Our target was UPF0122 protein E7411_01700, from an Oscillospiraceae bacterium. The site lay near the C-terminal end of the sequence shown, on two helical stretches and the short loop between them.

Target sequence: MAKDLKMCVLLDIYGELLTEKQYEIMDFYYNQDYSLAEISEHLDITRQGVRDSIKRSEQTLIEFEDKLNLSEKFGSNRENFEKISKILKEMSHYNNTRIRDNKLQGWLSEMAGIIDKLEL

We began with this antibody Fv: VH: EVQLVESGGGLVQPGGSLRLSCAASGFTIRNHQMHWVRQAPGKGLEWVASIWVRIDVSSYADSVKGRFTISADTSKNTAYLQMNSLRAEDTAVYYCARDLYTRRPGGRYTTEDPIAYWGQGTLVTVSS VL: DIQMTQSPSSLSASVGDRVTITCRASQSIYNYLAWYQQKPGKAPKLLIYSASTLQSGVPSRFSGSRSGTDFTLTISSLQPEDFATYYCQQDRITPLTFGQGTKVEIK

Here is the predicted structure of the unmutated complex.
């Protein structure tokens, strides 16, 4: 069973909606990178029990995303903030070397601070 | 309360190097523009360098460009002035300074933000 | 670079006198000009910023004004504690620059 790394994102967003047991198994598997065998031994359940729990939890997380679409929304916003941050750095360099307006540099520094607060 | 404490001044021969430190307390330097301003004995004030710490953007007076480097270490809340290839005309009291308004990430930025808080100064003497 | 031409270089005045110090910028800096007071052996103290805004804790006898690229610091009635050196500084364009200073002495 290959690990879907997109599932780490869904687990971060929706993991609190899983049962405590489901979350524990998913956290071992995706965030801690345990094998099914390691989880089975750690939790004293069968390997098939671990596999079934993971598959059920994955389907649950996919259903949440299908209904709520928060992963796609957060990803688009993050990409836009990264683009803005890059543009701000280019503007700061241009100002520092060509215009040398100290007030403009202050505004650019403030905008960078706002972007830093918004990024996860 | 805003405090700035300079250290690292002293006597150095021409061509030598010194590093000045400015330990800041009562605010987080990451959110500010930090300055070095110097005053030669019996002379006026001369701006030396400044840094917008968050974005790591620095600028220099022509008289020191290429020889001096302003920097900041946010983990130590300290600004620095690395002075290389020192000359007799670099002899001065060096002040560390900060802009007027206290800032927080994503907080309100005022349009008028002059140099307002000054350290006590540290003397650098460049002499044979 | 912006040059700040400050005048006079020194003046003598008596307690109670009205004192006027001027700075001229070599190009437009809008209102991004500050005035500092410095006493011997001390760091400078901010008096006025944005050309005319009085810093907190500064007596109301200090005022600043702007006409184009000409800036004026006025002390309406000089007090004994006002004998010091005064500097203007532009903070619009790097390199940031100070005027040469005006020493105000007791007559």
């Amino acid at each position: 069973m290959a690990k879907d790394l997109k599932m780490c994102v869904l687990l971060d967003i929706y993991g609190e909606l899983l049962t405590e047991k489901q979350y524990e198994i998913m956290d071992f598997y995706y965030n801690q990178d345990y094998s099914l065998a390691e989880i089975s031994e750690h939790l004293d359940i069968t390997r098939q029990g671990v596999r079934d729990s993971i598959k059920r939890s994955e389907q649950t997380l996919i259903e949440f995303e299908d209904k709520l679409n928060l992963s796609e929304k957060f990803g688009s916003n993050r990409e836009n903030f990264e683009k803005i941050s890059k543009i701000l750095k280019e503007m700061s360099h241009y100002n520092n070397t060509r215009i040398r307006d100290n007030k403009l540099q202050g505004w650019l520094s403030e905008m960078a601070g706002i972007i830093d607060k918004l990024e996860l | 309360e805003v405090q700035l404490v300079e250290s690292g001044g002293g006597l150095v021969q021409p061509g030598g190097s010194l590093r000045l430190s400015c330990a800041a307390s009562g605010f987080t330097i990451r959110n500010h523009q930090m300055h070095w301003v110097r005053q030669a004995p019996g002379k006026g004030l001369e701006w030396v360098a400044s840094i917008w710490v968050r974005i790591d953007v620095s600028s220099y007076a022509d008289s020191v460009k290429g020889r001096f480097t302003i920097s900041a270490d946010t983990s130590k809340n300290t600004a620095y002035l690395q002075m290389n290839s020192l000359r007799a005309e670099d002899t001065a009291v060096y002040y560390c300074a900060r802009d007027l308004y206290t800032r927080r990430p994503g907080g309100r930025y005022t349009t008028e933000d002059p140099i307002a808080y000054w350290g006590q100064g540290t003397l650098v003497t460049v002499s044979s | 670079d912006i040059q700040m031409t400050q005048s006079p270089s020194s003046l003598s005045a008596s307690v109670g006198d009205r004192v006027t110090i001027t700075c001229r910028a070599s190009q437009s800096i809008y209102n991004y000009l500050a005035w500092y007071q410095q006493k011997p052996g001390k760091a400078p103290k901010l008096l006025i910023y944005s050309a005319s805004t009085l810093q907190s804790g500064v007596p109301s006898r200090f005022s600043g004004s702007r006409s184009g690229t000409d800036f004026t610091l006025t002390i309406s009635s000089l007090q004994p504690e006002d004998f010091a050196t005064y500097y203007c500084q532009q903070d619009r364009i790097t390199p940031l620059t100070f005027g040469q200073g005006t020493k105000v002495e007791i007559k």

All structures here were computed, and every effect on binding is a prediction, never a measurement. Residues are numbered sequentially along each chain. Antibody residues are labelled heavy or light, and all others belong to the target.

At the start, light CDR3 lay against Arg100, Asp101 and Asn102, while heavy CDR2 ran along the helix from Gln105 to Asp116. Each mutant was compared with the parent, the best design up to that point.

The first mutant, heavy Pro105→Ile with light Tyr32→Val, was predicted to be neutral. Isoleucine packed against Ile114 and Lys117, where proline had only grazed the lysine. Valine gave up the tyrosine's contact with Lys103, which formed a salt bridge with heavy Glu112. Gains and losses may have cancelled, and the parent stayed.

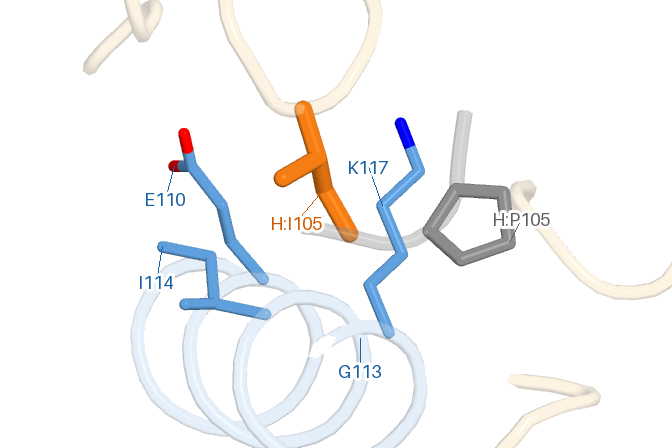
Heavy Pro105→Ile near target Ile114 and Lys117, with the old side chain gray, the new one orange and the target blue. These views use one predicted model apiece and draw its polar contacts as dashes; the text follows the consensus of the predictions, so the two can differ.

Heavy Ser58→Ile with heavy Gly106→Leu was expected to reduce affinity. The serine had made a backbone hydrogen bond to Asn96, and the glycine had brushed Lys117. The mutant could not be placed reliably, so crowding by the larger side chains was only a guess.

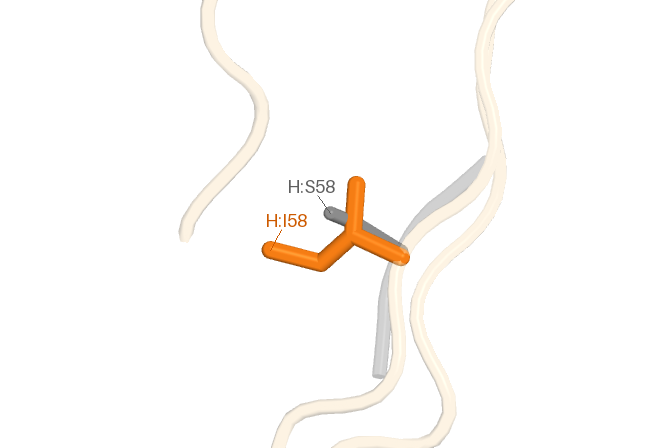
Heavy Ser58→Ile, with no target residue close enough to draw.

With heavy Thr111→Gly and light Arg92→Ala, the modelled interface deteriorated sharply. These residues had made backbone hydrogen bonds to Lys103 and Asn102, respectively. No trustworthy pose emerged, but removing side chains may have loosened the loops that presented those bonds.

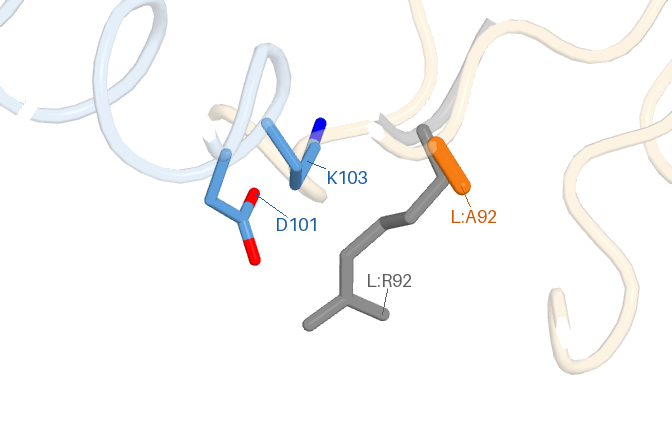
Light Arg92→Ala beside target Asp101 and Lys103.

Heavy Tyr109→Asp and heavy Thr111→Ile were expected to leave affinity about unchanged. Aspartate lost the tyrosine's packing on Glu110, but isoleucine picked up that contact and kept the backbone bond to Lys103, perhaps compensating. The parent remained.

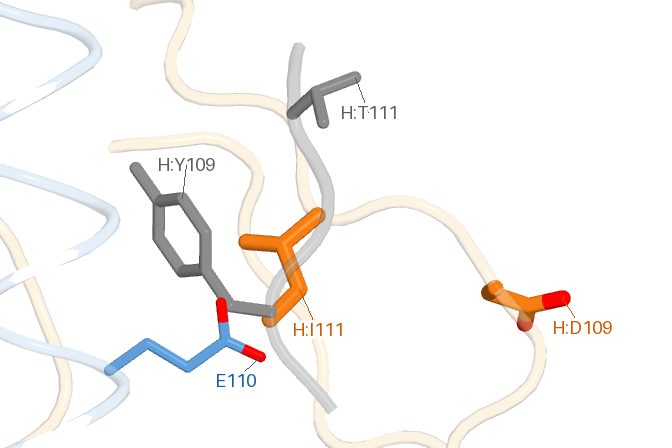
Heavy Tyr109→Asp and Thr111→Ile near target Glu110.

Next came heavy Val57→Ser with heavy Tyr109→Glu, a pair predicted to be beneficial. Valine had merely rested on Asn96 and Gln105, whereas serine hydrogen-bonded to Gln105, as suits a hydroxyl among amides. The glutamate put a negative charge close to Glu110, normally a liability. Serine therefore looked the likelier contributor, though it was not tested alone. Both swaps entered the new parent.

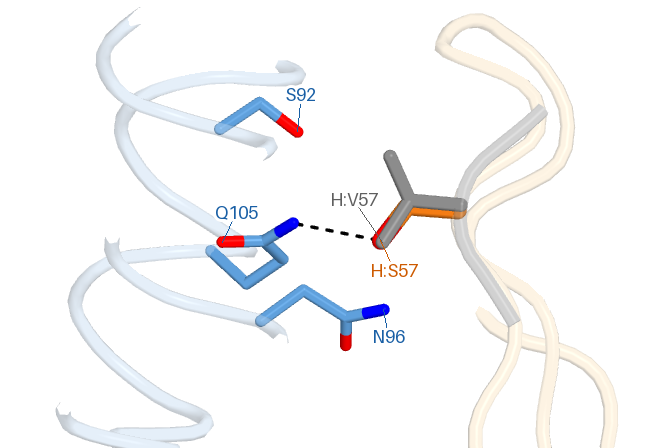
Heavy Val57→Ser among target Ser92, Asn96 and Gln105.

Light Asp91→Phe together with light Thr94→Glu was expected to hurt badly. The aspartate had sat at the fringe of Asn102, and the threonine had held Arg100 through backbone hydrogen bonds. Glutamate beside an arginine might sound attractive, but no credible complex was modelled, and the cause stayed unresolved.

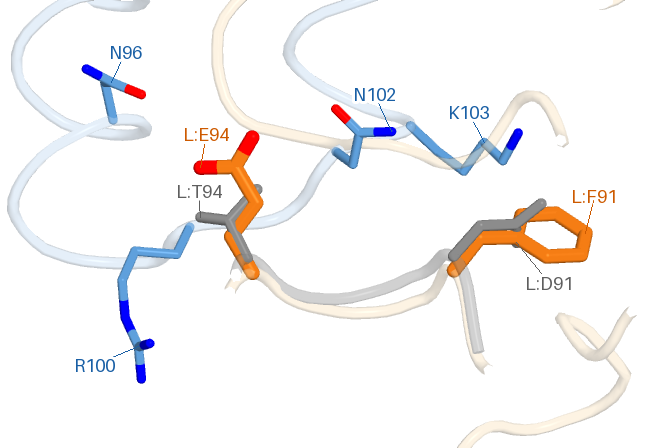
Light Asp91→Phe and Thr94→Glu near target Arg100, Asn102 and Lys103.

For heavy Ser57→Asn, light Tyr32→Trp and light Ile93→Val, the prediction was strongly deleterious. Asparagine hydrogen-bonded to both Ser92 and Gln105, and tryptophan still packed on Lys103. Valine kept Arg100 but lost Asp101. Elsewhere, heavy Ile55 let go of Gln105 while heavy Thr111 reached Trp107. These modest changes did not explain so large a drop.

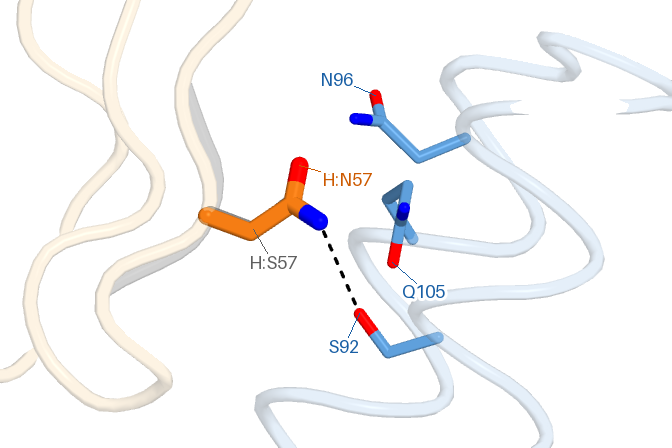
Heavy Ser57→Asn with target Ser92, Asn96 and Gln105.

The interface deteriorated in the model of heavy Arg54→Lys with heavy Ser58→Asp. Lysine preserved the packing on Ala112 and Gly113 but lost the salt bridge to Asp116, and heavy Trp52 slipped off Ser109. Aspartate retained the backbone bond to Asn96. Plausibly, arginine's longer reach and broad guanidinium group mattered more than positive charge alone.

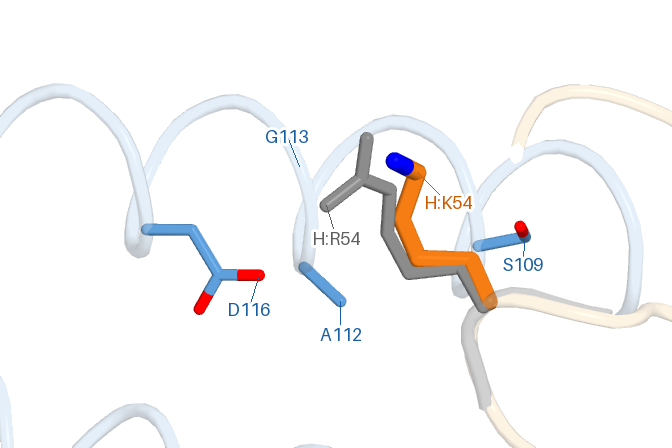
Heavy Arg54→Lys near target Ala112, Gly113 and Asp116.

Heavy Glu109→Tyr plus light Arg92→Tyr was expected to reduce affinity greatly. The first swap removed the like charge beside Glu110, while the second removed an arginine that formed a salt bridge with Asp101 and a backbone bond with Asn102. The resulting pose was uncertain. Since the starting design had accommodated heavy Tyr109, suspicion fell on the light swap.

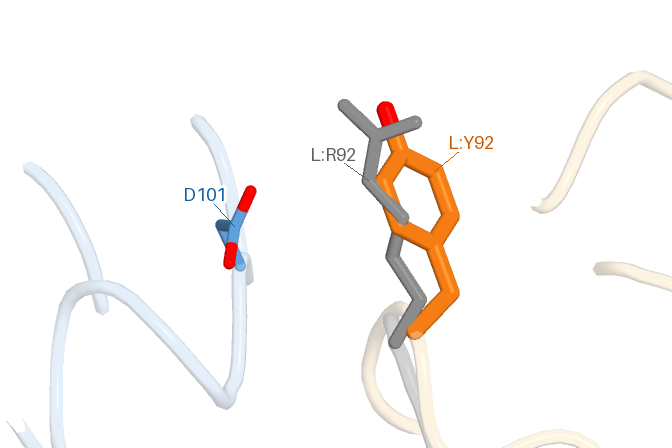
Light Arg92→Tyr beside target Asp101.

Heavy Thr110→Val, light Ile93→Phe and light Thr94→Trp were together expected to enhance affinity. Tryptophan kept the backbone-to-backbone bond with Arg100, packed against Asn96, Arg100, Asn102 and Gln105, and hydrogen-bonded to Asn102. An indole offers both a broad face and a hydrogen-bond donor, which probably suited this amide-rich patch. Phenylalanine touched Asp101 but no longer Arg100, and heavy 110 made no lasting contact before or after.

Nearby, heavy Ser57 gained a hydrogen bond to Asn96, while Arg100 lost its salt bridge to light Asp1 and lay near the like charge of heavy Lys65. All three swaps were carried forward, with their separate contributions unknown.

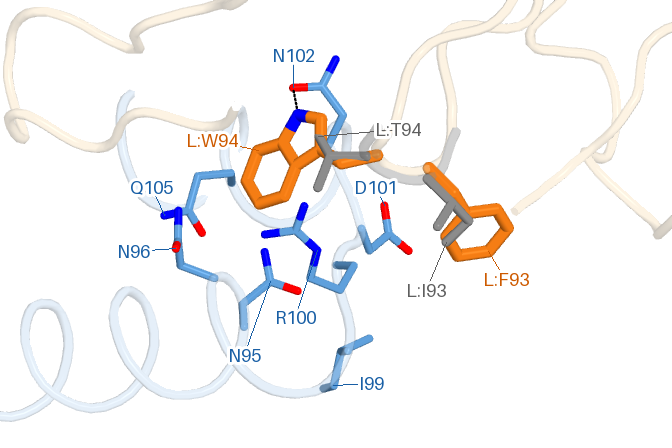
Light Ile93→Phe and Thr94→Trp around target Asn96, Arg100, Asp101, Asn102 and Gln105.

A large loss of affinity was predicted for heavy Ile55→Ala with heavy Arg103→Asp. Isoleucine had covered Gln105 and Ser109, which alanine would struggle to do. Aspartate should have relieved the arginine's repulsion with Lys117, but without a dependable pose neither idea could be checked.

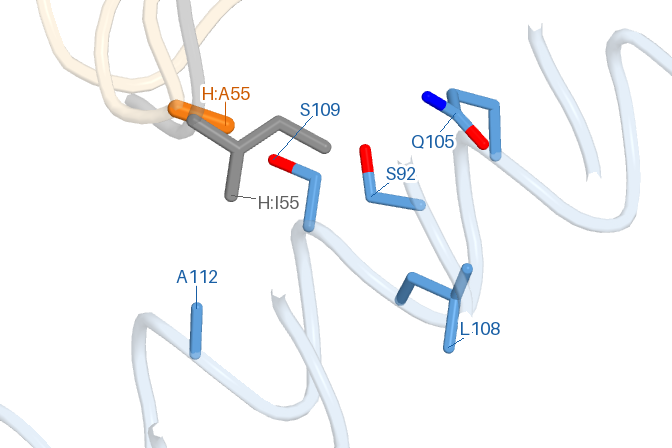
Heavy Ile55→Ala facing target Gln105, Leu108 and Ser109.

The mutant carrying heavy Ser57→Thr, heavy Glu109→Ser and light Arg92→Tyr was predicted to be highly deleterious. In the parent, serine bonded to Asn96 and Gln105, glutamate lay near Glu110, and arginine paired with Asp101 and packed on Lys103. Again the placement was unreliable. Every mutant lacking light Arg92 had fared this way, although each had other swaps too.

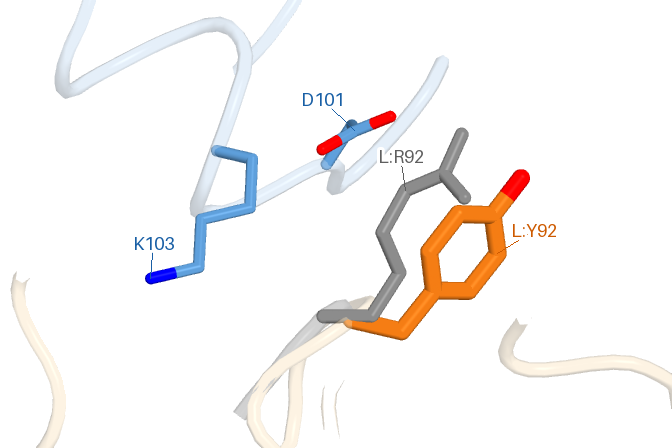
Light Arg92→Tyr near target Asp101 and Lys103.

When heavy Asp113→Arg was combined with light Asp91→Tyr, the modelled interface deteriorated severely. Heavy Asp113 had skimmed Lys103, while light Asp91 had formed a salt bridge with it and a backbone bond to Asn102. No convincing pose was found, but stripping two acids from around a lysine and adding a positive charge seemed a reasonable explanation.

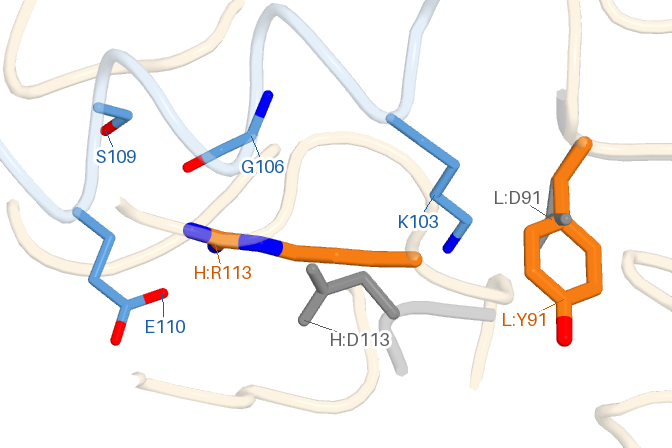
Heavy Asp113→Arg and light Asp91→Tyr around target Lys103 and Glu110.

Heavy Ile55→Leu with light Tyr32→Asp was expected to help. Leucine kept the contacts with Gln105 and Ser109 and added Leu108, its branch further from the backbone perhaps reaching that hydrophobic neighbor more easily. Aspartate made only glancing contact with Lys103, where tyrosine had packed. Its charge may have offset light Arg92, now close to that lysine. Both swaps were kept, and neither could be credited alone.

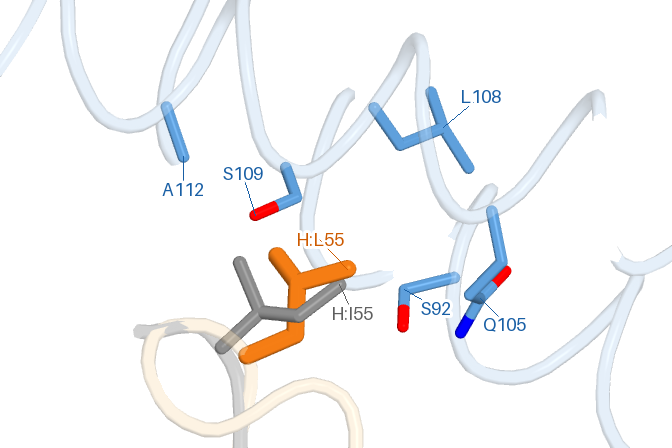
Heavy Ile55→Leu against target Gln105, Leu108 and Ser109.

That mutant was the best overall, with a confidently modelled interface and predicted binding far better than at the start. It carried heavy Leu55, Ser57, Glu109 and Val110, and light Asp32, Phe93 and Trp94.

Final sequence: VH: EVQLVESGGGLVQPGGSLRLSCAASGFTIRNHQMHWVRQAPGKGLEWVASIWVRLDSSSYADSVKGRFTISADTSKNTAYLQMNSLRAEDTAVYYCARDLYTRRPGGREVTEDPIAYWGQGTLVTVSS VL: DIQMTQSPSSLSASVGDRVTITCRASQSIYNDLAWYQQKPGKAPKLLIYSASTLQSGVPSRFSGSRSGTDFTLTISSLQPEDFATYYCQQDRFWPLTFGQGTKVEIK

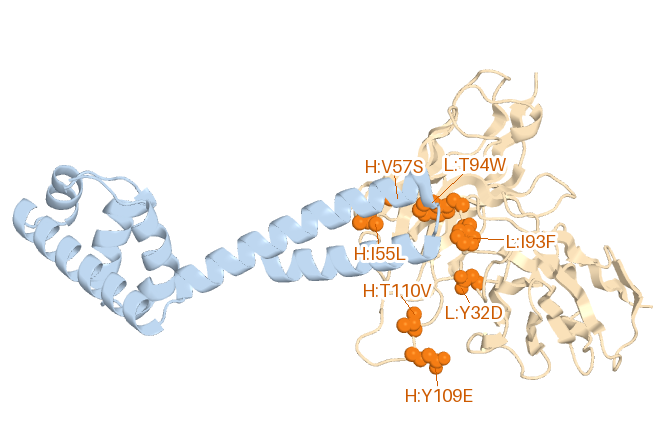
The final complex, with the target pale blue, the antibody pale orange and the changed side chains as orange spheres.

So what did this target want? The predictions favored a close fit around Asn102, with hydrogen bonds from heavy Gln33, heavy Trp52 and the light CDR3 backbone, and a large aromatic donor at light 94. Along the helix, they favored leucine at heavy 55 against Leu108 and a small hydroxyl at heavy 57 between Asn96 and Gln105. They also favored complementary charges: heavy Arg30 and Arg54 for Asp116, light Arg92 for Asp101, and acids such as heavy Glu112 around Lys103.

With the caveat that swaps always came in groups, the predictions argued against aromatics at light 91 or 92, against replacing heavy Arg54 with lysine, and against shrinking heavy 55 or enlarging heavy Ser57.